Client: The target is adenylyl-sulfate kinase from Buchnera aphidicola: MNNNFQNNIFWQKHSITRLKREKKNGHKSIVLWFTGLSGSGKSTIANFLEEILFKNGINSYLLDGDNIRSGLCSDLSFSLADRNENIRRIGEVVKMMLHAGLIILVSVISPYRNQREMVRQMLGKKNFLEVFIDTPIEICESRDPKKLYKQARTGQISDFTGIQCTYETPNTPDVLLKGTDSLKNNSKKLIKILYNHNIISFINID

The starting design is an 80-residue minibinder: MTEEQRRQLEEIARIRRFLDLLLGSYDARVEAARRRNPGDPAAQERIDRVWRVMREPFEVLFKELDEREEAILEEIRRDS

Predicted starting complex, target first:
């Protein structure tokens, strides 16, 4: 009772400030959490959507593995503990950005269901949309855009998701996309979900 | 200074560094757009409007980090 009461007062204060910022921005805030294998198309799809949202005056920002590793998580290794800490740090940054009224696109493998669930609980269920980029590993490996699959197969890198470590597919993703579909069609699905959740006004990208 | 206060200050510093890098990547995109449109005043004005919209939310985020940092530093001063 008392802990919930204190959380409600604190949360109400932040929600009022966030609502004011959302009203100023002309859209609500949310996280689209893109999960999937390396080479699945996560970052390409997220970047394409980010351009569309930006052109339409929507305050959206993309956090991908490269900019996270180069700054936020530059001190972390590939151990399970460090992978969990990586996800936690992303969650804290995203929490701040949500309170600023922003739409955040996060593009990370995040291979384990408990990692994605931890972030969902941290941010709140209504603030988190899980976007699963369902591209078969064979296609991801044939793409191999950074030669990481080749390096993992030869042992040059270890703990690579899909080769030495498991990728746990989402059981009930909020959005399921195929990395083999066109960027335009994948973006239409994402825009429709954002519209149906009352986050943005409708955007026609034809 | 407690270990928790140290962790909090370190986290604030990491987030600030990250937001600086993220903002810098968007600044670079804007500058590239300016270079692609030399001698086009209408394009320059449109690009400048985009830049102002893009930067405003970062000012909010940096102010939030400054406020969190100051609160922790004030705790440390009271406890020392």
């Amino acid at each position: 009772m008392n802990n919930n009461f204190q959380n409600n007062i604190f949360w109400q204060k932040h929600s009022i400030t966030r609502l004011k910022r959302e009203k100023k921005n002309g859209h609500k805030s949310i996280v689209l959490w893109f999960t999937g294998l390396s080479g699945s198309g996560k970052s390409t799809i997220a970047n394409f959507l980010e351009e569309i949202l930006f052109k339409n005056g929507i305050n959206s920002y993309l956090l991908d593995g490269d900019n996270i590793r180069s700054g936020l998580c530059s001190d972390l290794s590939f151990s399970l503990a460090d992978r969990n800490e990586n996800i936690r740090r992303i969650g804290e940054v995203v929490k701040m950005m949500l309170h600023a009224g922003l739409i955040i696109l996060v593009s990370v493998i995040s291979p384990y269901r408990n990692q994605r669930e931890m972030v969902r609980q941290m941010l709140g269920k209504k603030n988190f949309l899980e976007v699963f980029i369902d591209t078969p590993i064979e296609i991801c490996e044939s793409r191999d855009p950074k030669k990481l699959y080749k390096q993992a197969r030869t042992g040059q890198i270890s703990d690579f998701t899909g080769i030495q470590c498991t990728y746990e597919t989402p059981n009930t993703p909020d959005v399921l996309l195929k990395g083999t579909d066109s960027l335009k069609n994948n973006s239409k699905k994402l825009i429709k979900i954002l519209y149906n959740h009352n986050i943005i006004s409708f955007i026609n990208i034809d | 200074m407690t270990e928790e206060q140290r962790r909090q200050l370190e986290e604030i510093a990491r987030i600030r560094r990250f937001l600086d890098l993220l903002l810098g990547s968007y600044d670079a995109r804007v500058e590239a757009a300016r270079r692609r449109n030399p001698g086009d005043p209408a394009a320059q004005e449109r690009i400048d409007r985009v830049w102002r919209v893009m930067r405003e939310p970062f000012e909010v985020l940096f102010k939030e980090l400054d406020e969190r940092e100051e609160a922790i530093l004030e705790e440390i001063r009271r406890d020392s």

How does it sit?

Consultant: Every structure and binding outcome here comes from prediction, and none from measurement. The binder lays two helices across the target. On helix 1, I15, F18 and L22 cover a hydrophobic patch including target L63, L72, V93 and M96. Binder Y26 and R29 engage target E50, and binder E11 pairs with target R88. On helix 2, L61 nestles against target M96, M97 and A100, while E56 forms a salt bridge with target K24.

Client: Should I prioritize R34→H/I47→L/R68→M when choosing which binders to make?

Consultant: There is no particular reason to; predicted binding is unchanged. Binder positions 34 and 47 have no consistent partner before or after, and M68 only grazes target M96, where the arginine rests more fully. The starting design remains the incumbent, our best so far.

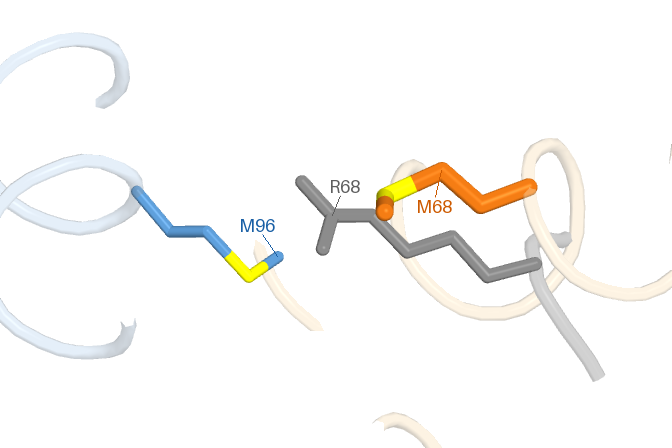
R68→M beside target M96, with the old side chain gray, the new one orange and target residues blue. In every panel, a dashed line is a polar contact in that particular model; some don't hold up in repeat predictions, and the text doesn't count them.

Client: Does V53→L strengthen binding?

Consultant: No, predicted binding stays about the same, so V53 stays. This helix 2 valine brushes target N59 and Y61, and leucine brushes target G57 and N59. The extra carbon apparently finds little to grip.

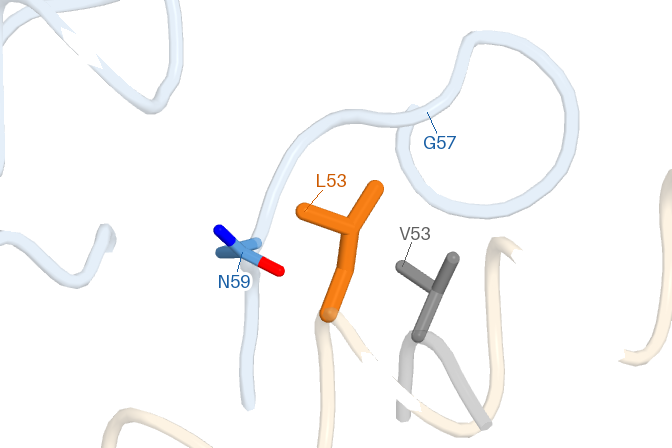
V53→L with target G57 and N59.

Client: Is the binder worse than the incumbent after I15→K/V50→F/L61→M?

Consultant: Yes, it is predicted to bind worse, and the edits are dropped. All three positions keep their partners, and F50 adds target G57. However, K15 puts a charge against hydrophobic target V93 and M96, and binder Y26 and M54 each lose a hydrogen bond. Burying lysine may be costly, but this round cannot single it out.

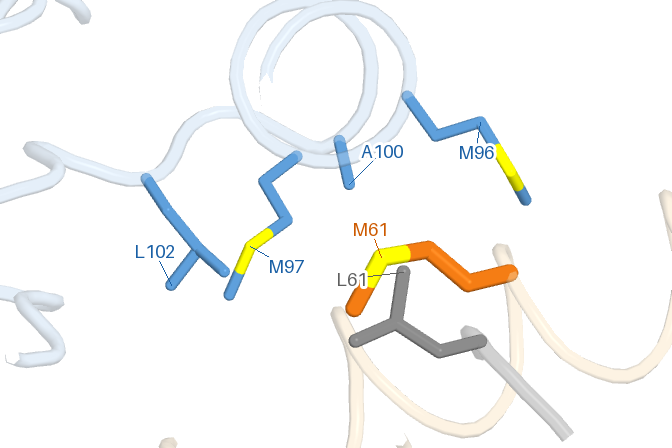
L61→M among target M96, M97, A100 and L102.

Client: Does R14→Y/L21→N/R68→N weaken binding?

Consultant: Yes, in the prediction it does, so the incumbent stands. Binder Y14 still lies against target R89 and removes a positive charge near target R88 and R89. Binder N21 stays peripheral, and position 68 trades target M96 for F10. Meanwhile, binder E56 loses its salt bridge to target K24, and such losses may outweigh any relief from repulsion.

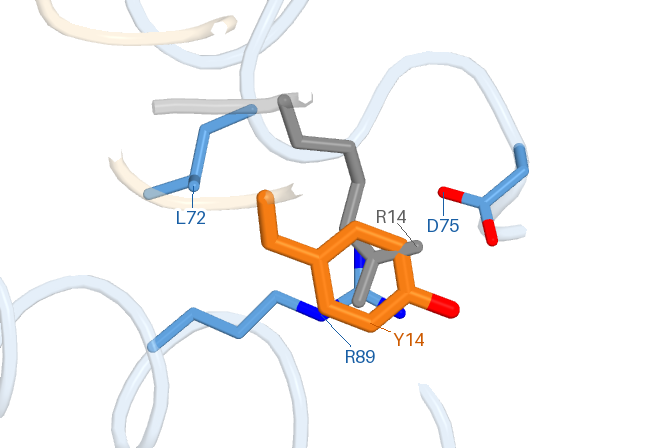
R14→Y near target L72, D75 and R89.

Client: Is R29→N favourable or unfavourable for binding?

Consultant: Unfavourable, as modelled, so R29 stays. The arginine reaches from helix 1 to pair with target E50, whereas the shorter, neutral asparagine finds no lasting partner. Neighbouring binder Y26 also loses contact with target E50 and Y61, suggesting that arginine supports this whole corner.

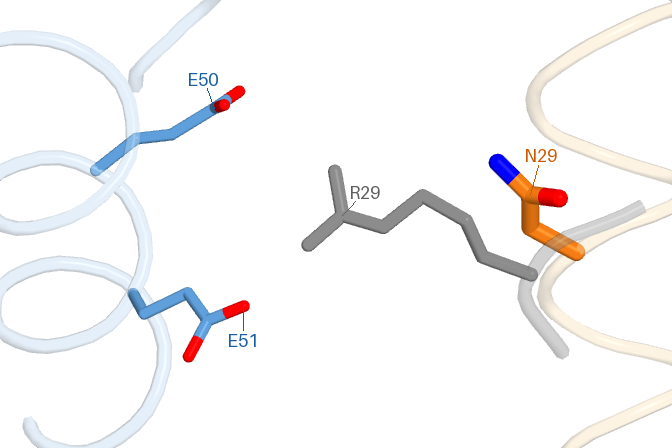
R29→N opposite target E50 and E51.

Client: Is I15→M/Y26→K/F58→V deleterious to binding?

Consultant: Yes, predicted binding is far worse, and nothing is kept. Binder M15 adds target E92, K26 replaces a hydrogen bond to target E50 with a salt bridge, and V58 still meets target Y61. Those contacts hardly explain so large a drop. Removing two aromatic rings around target Y61 is a plausible cause, though unisolated.

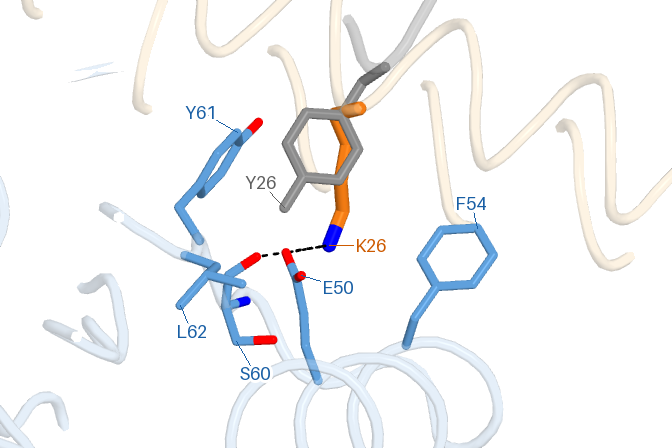
Y26→K with target E50, F54, S60, Y61 and L62.

Client: Should I prioritize V60→D?

Consultant: Not on its own; computed binding is about level, and the incumbent stays. On helix 2, valine's packing against target R21 becomes a salt bridge. The charges suit each other, but binder Y26 loses its hydrogen bonds to target E50 and the L62 backbone, perhaps offsetting the gain.

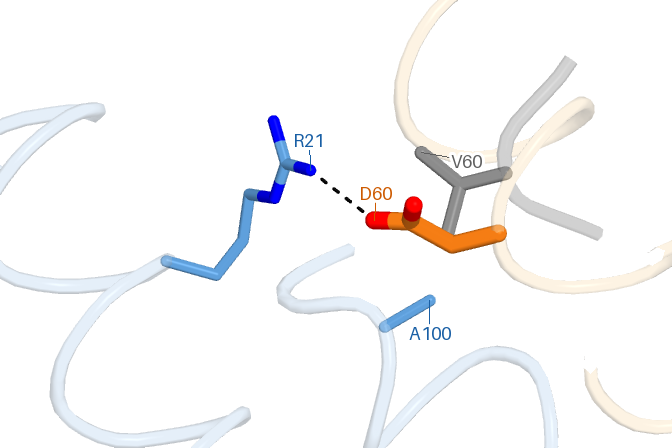
V60→D beside target R21 and A100.

Client: Does I12→V/V60→D/L61→M strengthen binding?

Consultant: Yes, it strengthens predicted binding, and all three edits enter the incumbent. Binder D60 again pairs with target R21, M61 keeps leucine's place on target M96, M97 and A100, and position 12 has no regular contact either way. Flexible methionine may help accommodate the salt bridge. Since V60→D alone is neutral and L61→M also appears in a losing round, the credit belongs to the combination.

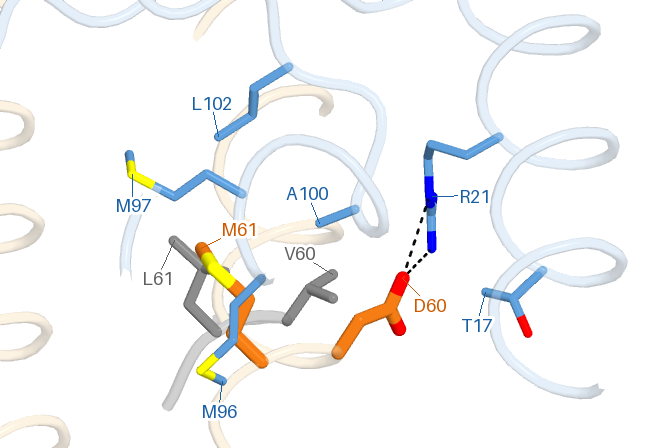
L61→M and V60→D with target T17, R21, M96, M97, A100 and L102.

Client: Is the binder worse than this new incumbent after E11→Q/S25→V/E56→Y?

Consultant: No, it is expected to bind about the same, and the edits are left behind. Position 11 swaps a salt bridge with target R88 for a hydrogen bond to target E92, V25 remains marginal, and Y56 gives up salt bridges to target R21 and K24. New contacts, including binder I15 on target M96, may compensate.

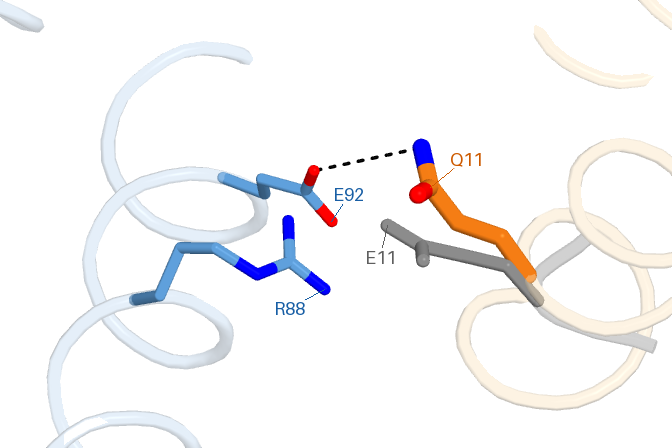
E11→Q with target R88 and E92.

Client: Does L19→F/E56→L/M61→L weaken binding?

Consultant: Yes, modelled binding weakens, so the incumbent holds. Binder F19 presses on target V93, M96 and M97, a patch leucine only skims. Binder L56 loses both salt bridges, L61 keeps the same partners, and the binder shifts on the target. The bulky ring may displace it, although the edits cannot be separated.

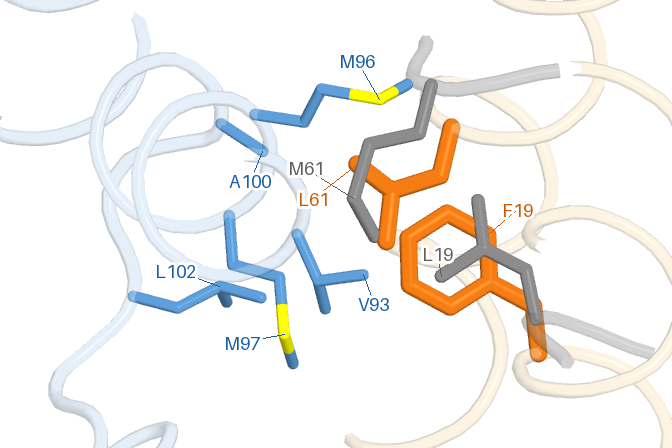
M61→L and L19→F against target V93, M96, M97, A100 and L102.

Client: Would you call P57→G favourable or unfavourable?

Consultant: Favourable for predicted binding, and it joins the incumbent. Proline rests on target A100 and L102, while glycine scarcely meets the target. The gains lie further along helix 2, where binder R46 reaches target G57 and binder V50 makes a backbone hydrogen bond to target N59. Proline disrupts helical hydrogen bonding, so removing it probably lets the helix settle better.

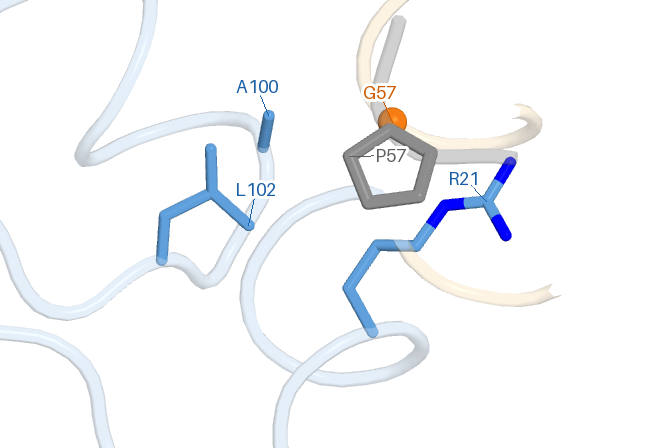
P57→G near target R21, A100 and L102.

Client: Is R46→M/I47→L/E56→L deleterious?

Consultant: No, it is predicted to be neutral, and it is not adopted. Binder M46 replaces a hydrogen bond to the target K55 backbone with packing, L47 gains target F54, and L56 forfeits the bridges to target R21 and K24. Added hydrophobic contact may balance the polar losses.

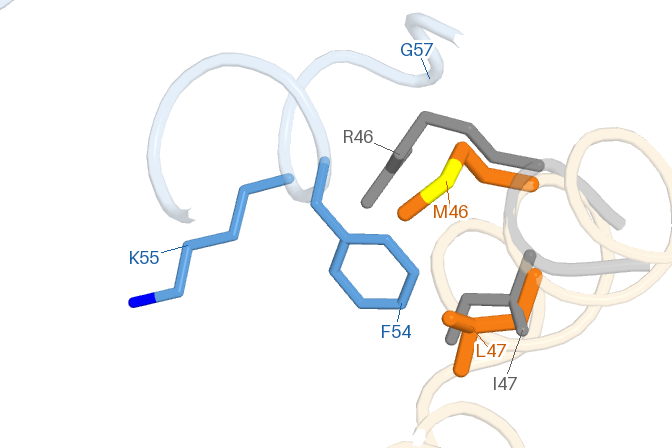
R46→M and I47→L with target F54, K55 and G57.

Client: Should I prioritize V53→N/E64→W/R68→M?

Consultant: Yes, though predicted binding rises only slightly; this becomes the incumbent. Binder E64 touches target H14 and M96, whereas W64 also spreads over target F10, W11, T17, H99 and A100 and hydrogen-bonds to H14. Binder M68 joins it on target F10 and W11, while N53 loosens contact with target N25 and N59. Covering that aromatic patch may help, but no edit is isolated here.

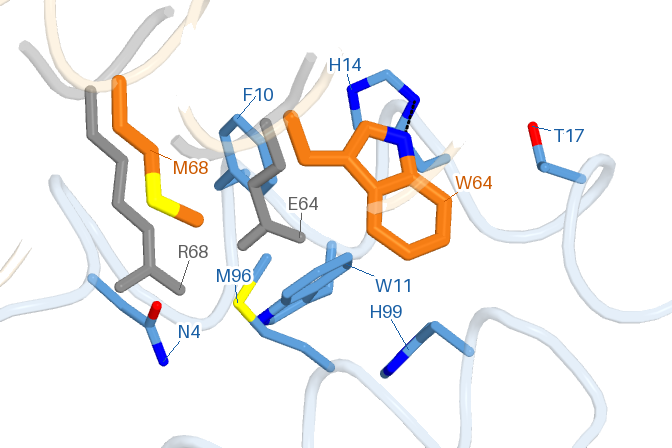
E64→W and R68→M with target residues including F10, W11, H14, M96 and H99.

Client: Does E11→N/F18→M/L22→Y strengthen binding?

Consultant: No, predicted binding gets far weaker, and the edits are discarded. On helix 1, N11 loses the bridge to target R88, and M18 keeps target L72 and V93 but loses L63 and G71. Binder Y22 adds target N67 and M97. Because an earlier round tolerates losing that bridge, I suspect the missing ring at 18 or crowding at 22.

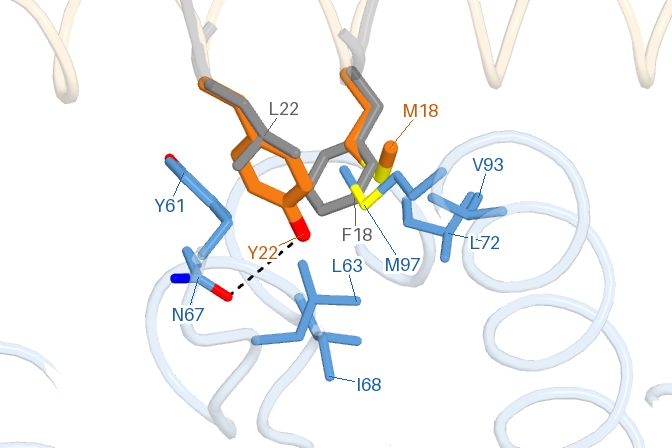
L22→Y and F18→M amid target residues including Y61, L63, N67, L72 and V93.

Client: Is the binder worse after Q8→N/I15→L/L22→I?

Consultant: No, its computed binding is about the same, and the incumbent stays. Binder N8 and L15 pick up target F5, with L15 still on target V93. Binder I22 keeps target Y61 but loses L63. These conservative swaps seem to exchange small gains for small losses.

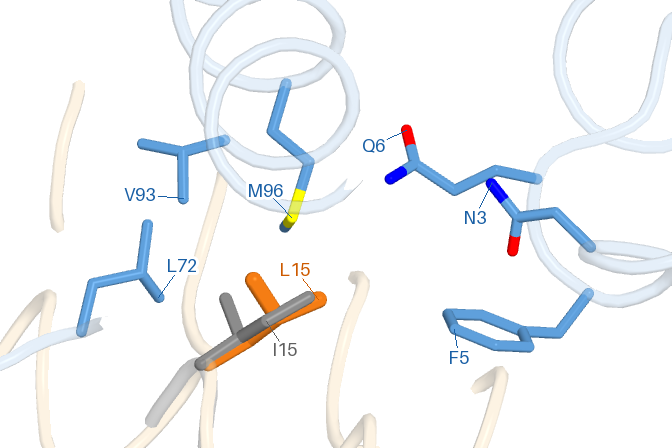
I15→L with target residues including F5, L72, V93 and M96.

Client: Does reverting with W64→E weaken binding?

Consultant: No, predicted binding looks unaffected, and the incumbent keeps W64. Glutamate retains target H14 and M96, including the hydrogen bond to H14, but gives up the ring's other contacts. Binder E67 gains a salt bridge to target K13, which may compensate. Tryptophan's broad footprint therefore seems dispensable, and it cannot alone be credited with the earlier slight gain.

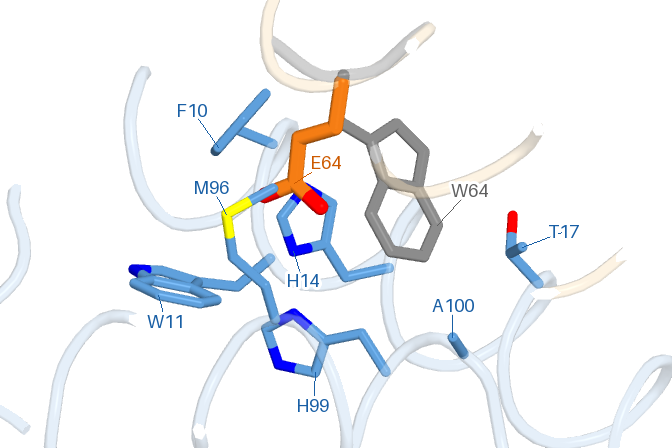
W64→E with target F10, W11, H14, T17, M96, H99 and A100.

Client: Which design is best overall?

Consultant: The one carrying I12→V/V53→N/P57→G/V60→D/L61→M/E64→W/R68→M. It is predicted to bind far better than the start, with a confidently modelled interface. Its sequence is: MTEEQRRQLEEVARIRRFLDLLLGSYDARVEAARRRNPGDPAAQERIDRVWRNMREGFEDMFKWLDEMEEAILEEIRRDS

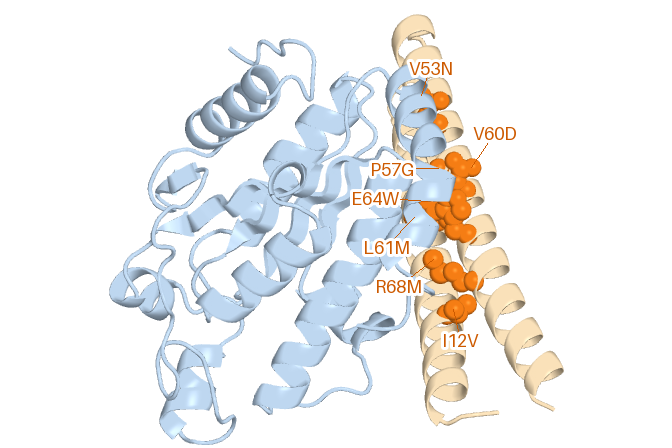
The final complex, with the target pale blue, the binder pale orange and side chains that differ from the start as orange spheres.

Client: What does this target want from a binder?

Consultant: The predictions favour a hydrophobic centre with complementary charges around it. On binder helix 1, that means isoleucine or leucine at 15 and 22, with phenylalanine at 18, over target Y61, L63, L72 and V93. They favour keeping aromatic binder Y26 and F58 against target Y61, and a long, positive R29 facing target E50. Of these, only R29 is tested alone.

On helix 2, the clearest preference is glycine over proline at 57. Binder D60 facing target R21 and M61 on target M96, M97 and A100 are favoured in combination with binder V12. Binder W64 and M68 cover target F10 and W11, but the gain, shared with binder N53, is slight, and glutamate serves about as well at 64. The salt bridges from binder E11 and E56 appear negotiable.

The predictions argue against asparagine at binder position 29. Less certainly, because those edits come in groups, they also disfavour lysine at 15, added bulk at 19 or 22, and removing the rings at 18, 26 and 58.